# Interface edits in a nanobody designed against NrdR

The target was the ATP-cone domain of the transcriptional repressor NrdR from Burkholderia mallei.

Target sequence: PAVVKKDGSRTEFDRRKIVASMQLALRKRPVAADAIDAAVARIEYQLLASGEREVRSEKLGELVMNELRQLDTIAYVRFASVYRRFEDVSE

Starting nanobody, numbered sequentially along the chain: QLQLVESGGGLVQAGGSMRLSCAASGSIGFLWYGWHRQAPGKQRELVAAISDGVTYQDDSVKGRFTISRDNTKNTVYLQMNSLKVEDTAVYYCARSRDFFMLEVDYWGQGTQVTVSS

The predicted pose of the binder on its target:
């Protein structure tokens, strides 16, 4: 499906971008690559099962956060803090 | 305030190489830095992105372009090899809080890359 950004623009869904985002969040965590691939497959299935031709970027972020929460709490916190658009002045 | 300063563009013959640089004035952290390009009459498209050792390259440039960064200089590089006329575009450095590049926080001014046959 197409991913609709907050500015209204659209891009095609690309699972590799989601895999990379999860890999970053799970960096140095004890989670195997096949667990990441399985999580992405579940996200893809949910998108296809909805039958919708579009998905909002916010919804996609929620799906990623849900999968990360099941995989590793620390990765979930890392992703959620960045994804929620914190203005981080301490980085 | 974050600033992105691009350099390295220019004219190159097909088959040649070129390296683009993007110097960031702030901490890189867990943020994504990437290169987008825009050819005449086309939409701006993501070419490559990097965050903390995790990289992405679009299929059209995979094997030819390599994104890297130097943490000591807060600089992101795009090494472009085996350049094709189709790679001609304005290349923009960008920062995003997510790899989807769905929300670009900062854009550079762009640098022209022209590949001649």
């Amino acid at each position: 499906p197409a991913v609709v950004k907050k500015d209204g623009s659209r891009t095609e869904f690309d699972r590799r971008k989601i895999v990379a985002s999860m890999q970053l969040a799970l960096r140095k965590r004890p989670v195997a690559a096949d667990a990441i691939d399985a999580a992405v497959a579940r996200i893809e299935y949910q998108l296809l099962a909805s039958g919708e031709r579009e998905v909002r970027s916010e919804k996609l972020g929620e799906l990623v956060m849900n999968e990360l929460r099941q995989l590793d709490t620390i990765a979930y916190v890392r992703f959620a803090s960045v994804y929620r658009r914190f203005e981080d002045v301490s980085e | 305030q974050l600033q992105l300063v691009e350099s390295g563009g220019g004219l190159v013959q097909a088959g040649g190489s070129m390296r683009l640089s993007c110097a960031a004035s702030g901490s890189i952290g867990f943020l994504w830095y990437g290169w987008h390009r825009q050819a005449p009459g086309k939409q701006r498209e993501l070419v490559a992105a990097i965050s903390d050792g995790v990289t992405y390259q679009d299929d059209s440039v995979k094997g030819r372009f390599t994104i890297s960064r130097d943490n000591t200089k807060n600089t992101v590089y795009l090494q472009m090899n085996s350049l094709k006329v189709e790679d001609t575009a304005v290349y923009y450095c960008a920062r995003s809080r997510d790899f989807f590049m769905l929300e670009v926080d900062y854009w550079g001014q762009g640098t022209q890359v022209t590949v001649s046959s």

Every structure and binding outcome described here was computed, and none was measured by experiment.

## F99I/M101E/L102E

The CDR3 mutant F99I/M101E/L102E outperformed the starting design in silico and became the incumbent. Binder Met101 had lacked a steady partner, whereas Glu101 formed salt bridges with target Lys5 and Lys17. Leu102 had rested on target Val3, Lys5 and Ser57; Glu102 kept Ser57 and paired with Lys6, although it lay near the like-charged Glu58. Position 99 moved from target Ser21 to Lys17. Acidic side chains plausibly suited this lysine-rich patch, but no edit could be credited alone.

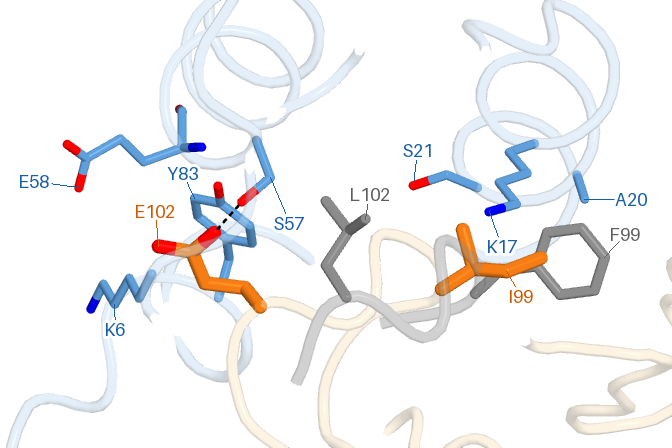
L102E and F99I near target Lys6, Lys17, Ser21 and Glu58, with old side chains in gray, new ones in orange and target residues in blue. These views use one predicted model apiece and draw its polar contacts as dashes; a bond that most other predictions lack is treated as absent in the text.

## F30W/I99L/E102L

F30W/I99L/E102L was predicted to be neutral, and the incumbent was retained. In CDR1, Trp30 kept the contacts of Phe30 with target Leu24 and Arg78 and added Val82, while binder Leu99 stayed against target Lys17. Leu102 gave up the salt bridge to target Lys6, but removed the charge beside Glu58 and reached Tyr83. These changes may have offset one another.

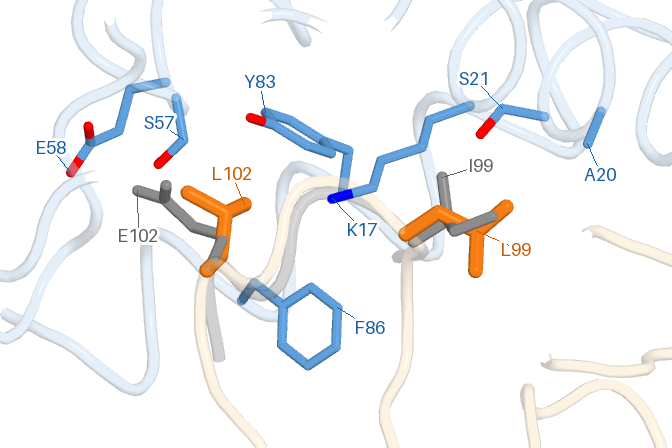
E102L and I99L with target Lys17, Ser57, Glu58 and Tyr83.

## F30Y/W32F/D52Y

Predicted affinity was far lower for F30Y/W32F/D52Y, which was discarded. In the incumbent, Phe30 and Trp32 together covered target Ala20, Leu24 and Arg78, and Asp52 of CDR2 formed a salt bridge with target Arg27. The mutant could not be placed reliably, so its contacts were unknown. The smaller ring at 32 and the lost charge at 52 were both possible causes.

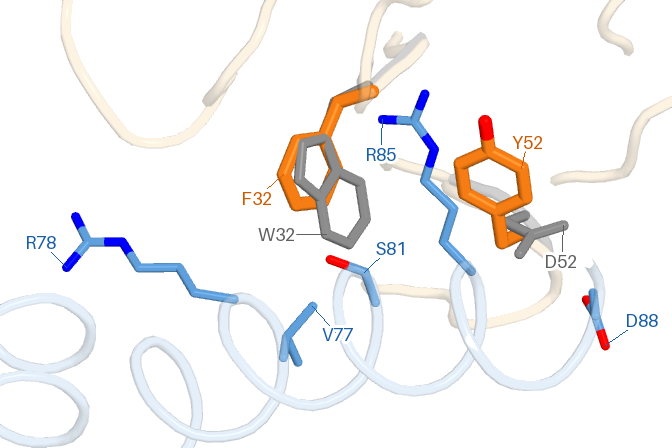
D52Y and W32F, with the old binder laid onto the new pose, near target Arg78, Ser81 and Arg85.

## W32I/D52L/R97Y/E102A

The mutant W32I/D52L/R97Y/E102A underperformed by a wide margin in silico and was not kept. It removed the Trp32 ring from target Ala20 and Leu24, along with the acids that had paired with target Arg27 and Lys6. Any relief from replacing binder Arg97, which had sat beside target Arg85, apparently did not compensate. No dependable binding mode emerged, and the loss could not be divided among the edits.

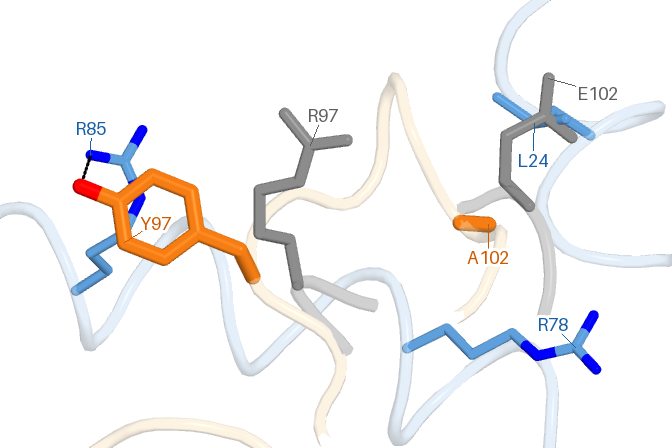
E102A and R97Y, with the old binder superimposed on the new pose, alongside target Leu24, Arg78 and Arg85.

## G29D/I99F/F100L

G29D/I99F/F100L was predicted to be deleterious and was dropped. Binder Phe100 had occupied a largely hydrophobic site formed by target Lys17, Ile18, Ser21, Leu60, Gly61 and Val64. Leu100 reached Phe79 but left Lys17, Leu60 and Gly61. Binder Phe99 added target Ala20 to the Lys17 contact, and Asp29, like the glycine before it, found no stable partner. Poorer filling at 100 was one possible explanation, though the combined edits could not establish it.

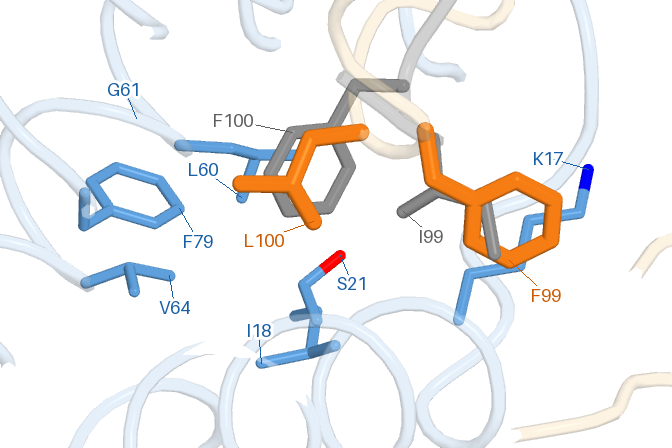
F100L and I99F among target Lys17, Ile18, Leu60, Val64 and Phe79.

## F30Q/D58K/R97Q

With F30Q/D58K/R97Q, predicted affinity was essentially unchanged, so the incumbent stood. Gln30 only grazed target Leu24 and Val82, where Phe30 had packed against Leu24 and Arg78. Lys58 removed a negative charge near target Asp14 and brushed Arg16. Gln97 exchanged the like-charge contact with target Arg85 for packing on Val82 and Phe86. Either the Phe30 ring contributed little, or reduced repulsion made up for its loss.

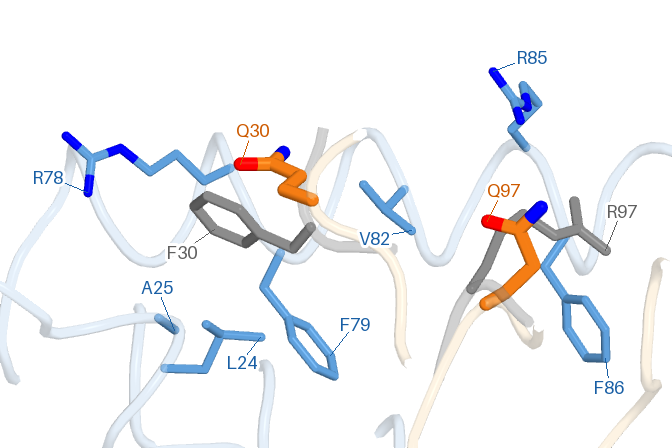
R97Q and F30Q with target Leu24, Val82, Arg85 and Phe86.

## W32M

The single edit W32M was predicted to be strongly deleterious and was rejected. Binder Trp32 had lain across Ala20 and Leu24 on a target helix, and with methionine the complex had no well-defined arrangement. A flexible chain probably could not replace the broad, rigid indole on this nonpolar surface. Loss of Trp32 might therefore also account for the two earlier mutants that replaced it.

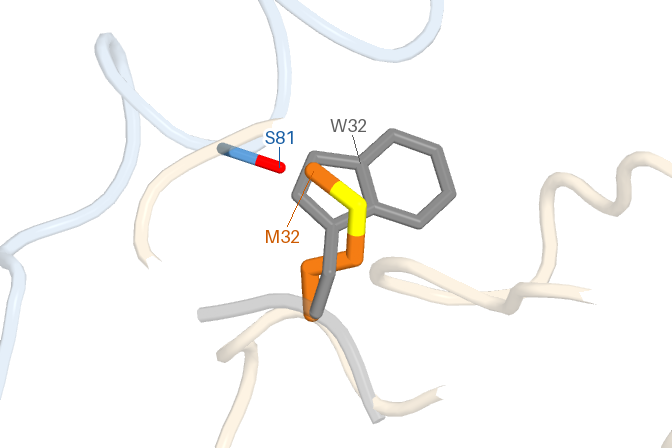
W32M, with the old binder laid onto the new pose, near target Ser81.

## I99F/E101P/E102L

I99F/E101P/E102L underperformed the incumbent in silico and was set aside. It removed the glutamates that had bridged to target Lys5, Lys6 and Lys17, and enlarged the side chain at 99, which had rested on Lys17. Proline may also have restricted the CDR3 backbone. The modelled placement was too uncertain to distinguish lost charge pairing from altered loop shape.

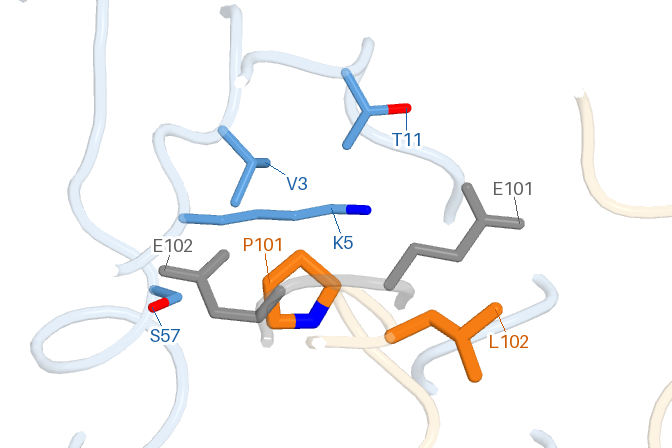
E101P and E102L, with the old binder overlaid on the new pose, near target Val3, Lys5, Thr11 and Ser57.

## F30Q/D98M/F100K/E101Q

For F30Q/D98M/F100K/E101Q, predicted affinity was much lower, and the incumbent remained. Lysine brought a charge to the position that had filled the hydrophobic site around target Ile18 and Leu60. Gln101 could not reproduce the salt bridges to target Lys5 and Lys17, and Met98 replaced an aspartate that had touched target Tyr83. Because F30Q had appeared in a neutral mutant, the CDR3 edits were the likelier cause, but there was no trustworthy pose to confirm this.

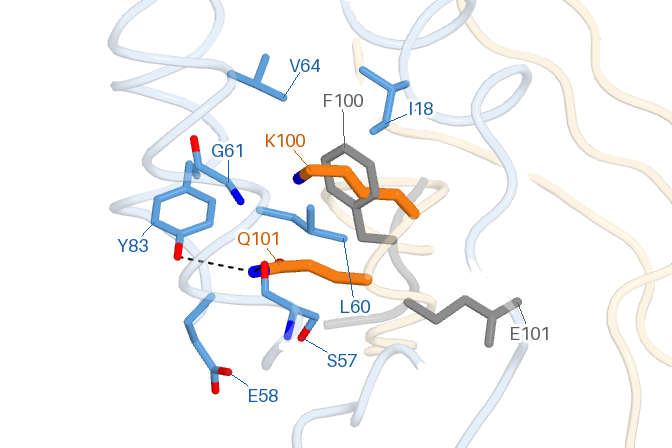
F100K and E101Q with target Ile18, Ser57, Leu60 and Val64.

## R97A

R97A alone was predicted to be neutral and was not carried forward. Binder Arg97 had pressed against the like-charged target Arg85, whereas Ala97 touched Phe86. Nearby, binder Asp98 left target Tyr83 and gained a hydrogen bond to Ser21. The arginine thus appeared to be neither necessary nor a substantial liability.

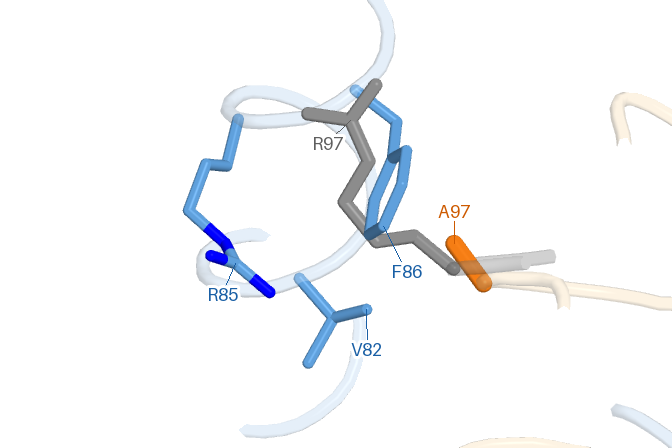
R97A beside target Val82, Arg85 and Phe86.

## Q57Y/I99F/F100L/E102D

Q57Y/I99F/F100L/E102D roughly matched the incumbent in silico and did not replace it. Binder residue 57 kept its backbone hydrogen bond to target Arg16. Asp102 paired with target Lys5 and Lys17 instead of Lys6, away from Glu58. Binder Phe99 and Leu100 made the same contacts as in G29D/I99F/F100L, so those contacts alone did not explain that mutant's decline. Asp29 may have been costly there, or the accompanying edits may have compensated here.

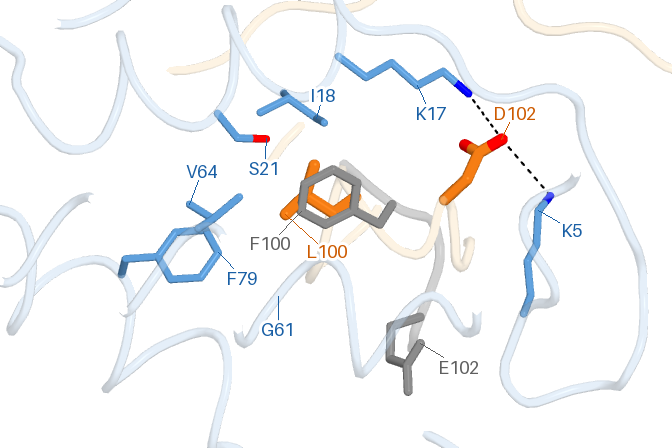
F100L and E102D with target Lys5, Lys17, Ile18 and Phe79.

## F100N

Predicted affinity was about the same after F100N, and phenylalanine was retained. Asn100 lost the packing on target Leu60, Gly61 and Val64 but stayed against Lys17 and Ile18, forming hydrogen bonds with Ser21 and the Ile18 backbone. These polar contacts may have replaced the lost hydrophobic ones, suggesting that the site did not require an aromatic ring at 100.

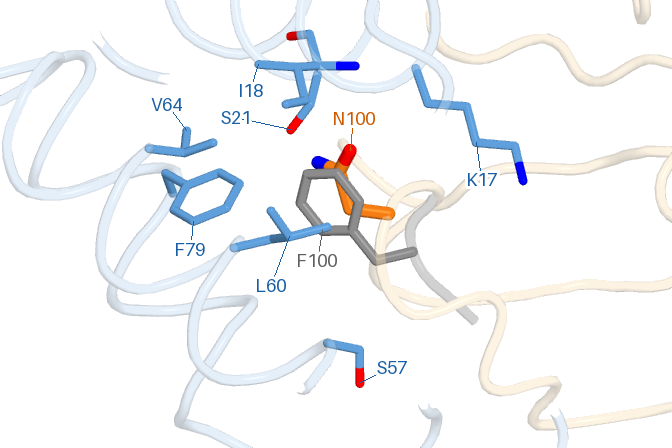
F100N among target Lys17, Ile18, Ser21 and Leu60.

## E102W

E102W was predicted to be beneficial, and this mutant became the incumbent. Binder Glu102 had combined a salt bridge to target Lys6 with an unfavorable approach to Glu58. Trp102 packed against target Lys5, Lys6, Arg56 and Glu58 and made backbone hydrogen bonds with Lys6 and Ser57. Binder Phe100 also gained a backbone hydrogen bond to target Ser57. The indole probably used the aliphatic parts of these long charged side chains while avoiding the repulsion.

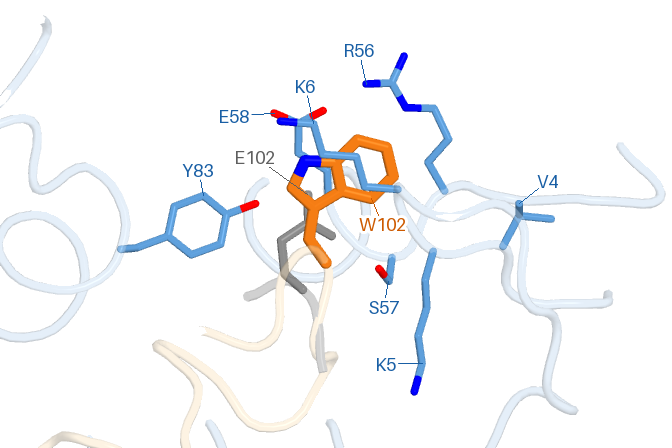
E102W with target Lys5, Lys6, Arg56, Ser57 and Glu58.

## L31I/I99Y/F100L/E101M

L31I/I99Y/F100L/E101M outperformed the Trp102 incumbent in silico and replaced it. The pose shifted. Where binder Ile99 had touched target Lys17, Tyr99 lay among target Leu24, Ala25, Arg78, Phe79 and Val82, with a backbone hydrogen bond to Ser21. Leu100 left the site that Phe100 had filled and touched only target Phe79, while binder Trp102 moved off target Lys6 and onto Val3 and Lys17.

Met101 traded a salt bridge with target Lys5 for packing on Lys17, and Ile31 firmed up a marginal contact with target Val82. The rearranged CDR3 may have covered the nonpolar surface more fully, but the edits were not tested separately.

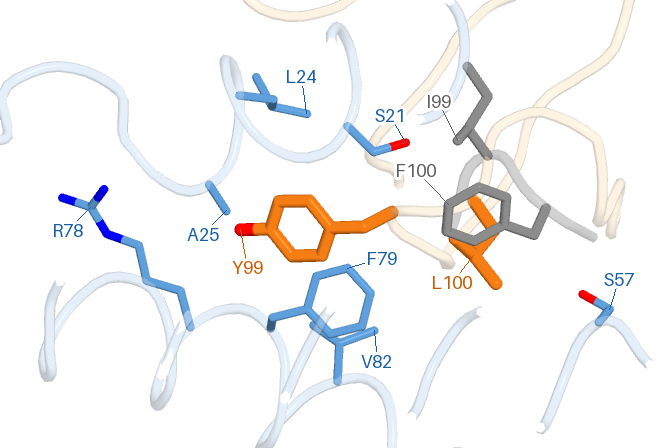
F100L and I99Y with target Ser21, Leu24, Arg78, Phe79 and Val82.

## The resulting design: L31I/F99Y/F100L/L102W

The last mutant was the best overall, with far higher predicted affinity than the start, although its interface was modelled with only moderate confidence. It carried L31I/F99Y/F100L/L102W, with position 101 returned to methionine.

Final sequence: QLQLVESGGGLVQAGGSMRLSCAASGSIGFIWYGWHRQAPGKQRELVAAISDGVTYQDDSVKGRFTISRDNTKNTVYLQMNSLKVEDTAVYYCARSRDYLMWEVDYWGQGTQVTVSS

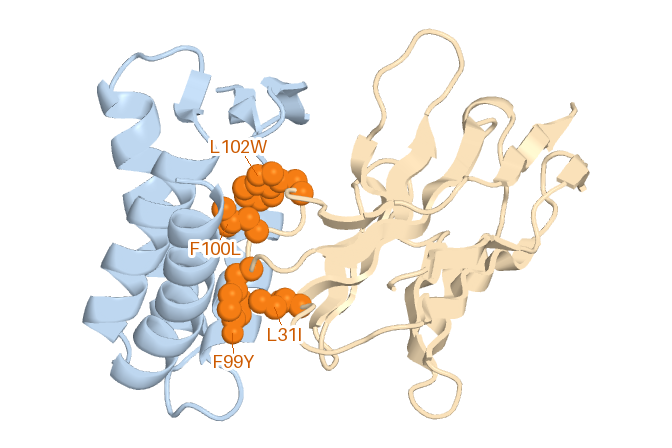
The whole final complex, with the target in pale blue, the binder in pale orange and side chains that differ from the start as orange spheres.

## What the predictions favored

The predictions favored large aromatic side chains at a few binder positions. Single edits supported Trp32, against target Ala20 and Leu24, and Trp102, which finally lay among target Val3, Lys5, Lys17, Ile18 and Leu60. Tyr99 spanned the target helices bearing Leu24 and Phe79, although its support came from a combined mutant.

Polar contacts flanked this core: binder Asp52 with target Arg27, Tyr56 with target Asp14, and Asp59 with target Arg16. None was tested alone. Acids at binder positions 101 and 102 could pair with the target's lysines, but the best design had neither. Positions 30 and 97 appeared permissive, and position 100 accepted phenylalanine, asparagine or, in some combinations, leucine.

The predictions argued most clearly against replacing Trp32. With less certainty, since each was seen only alongside other edits, they also disfavored removing Asp52, placing lysine at 100 and introducing proline at 101.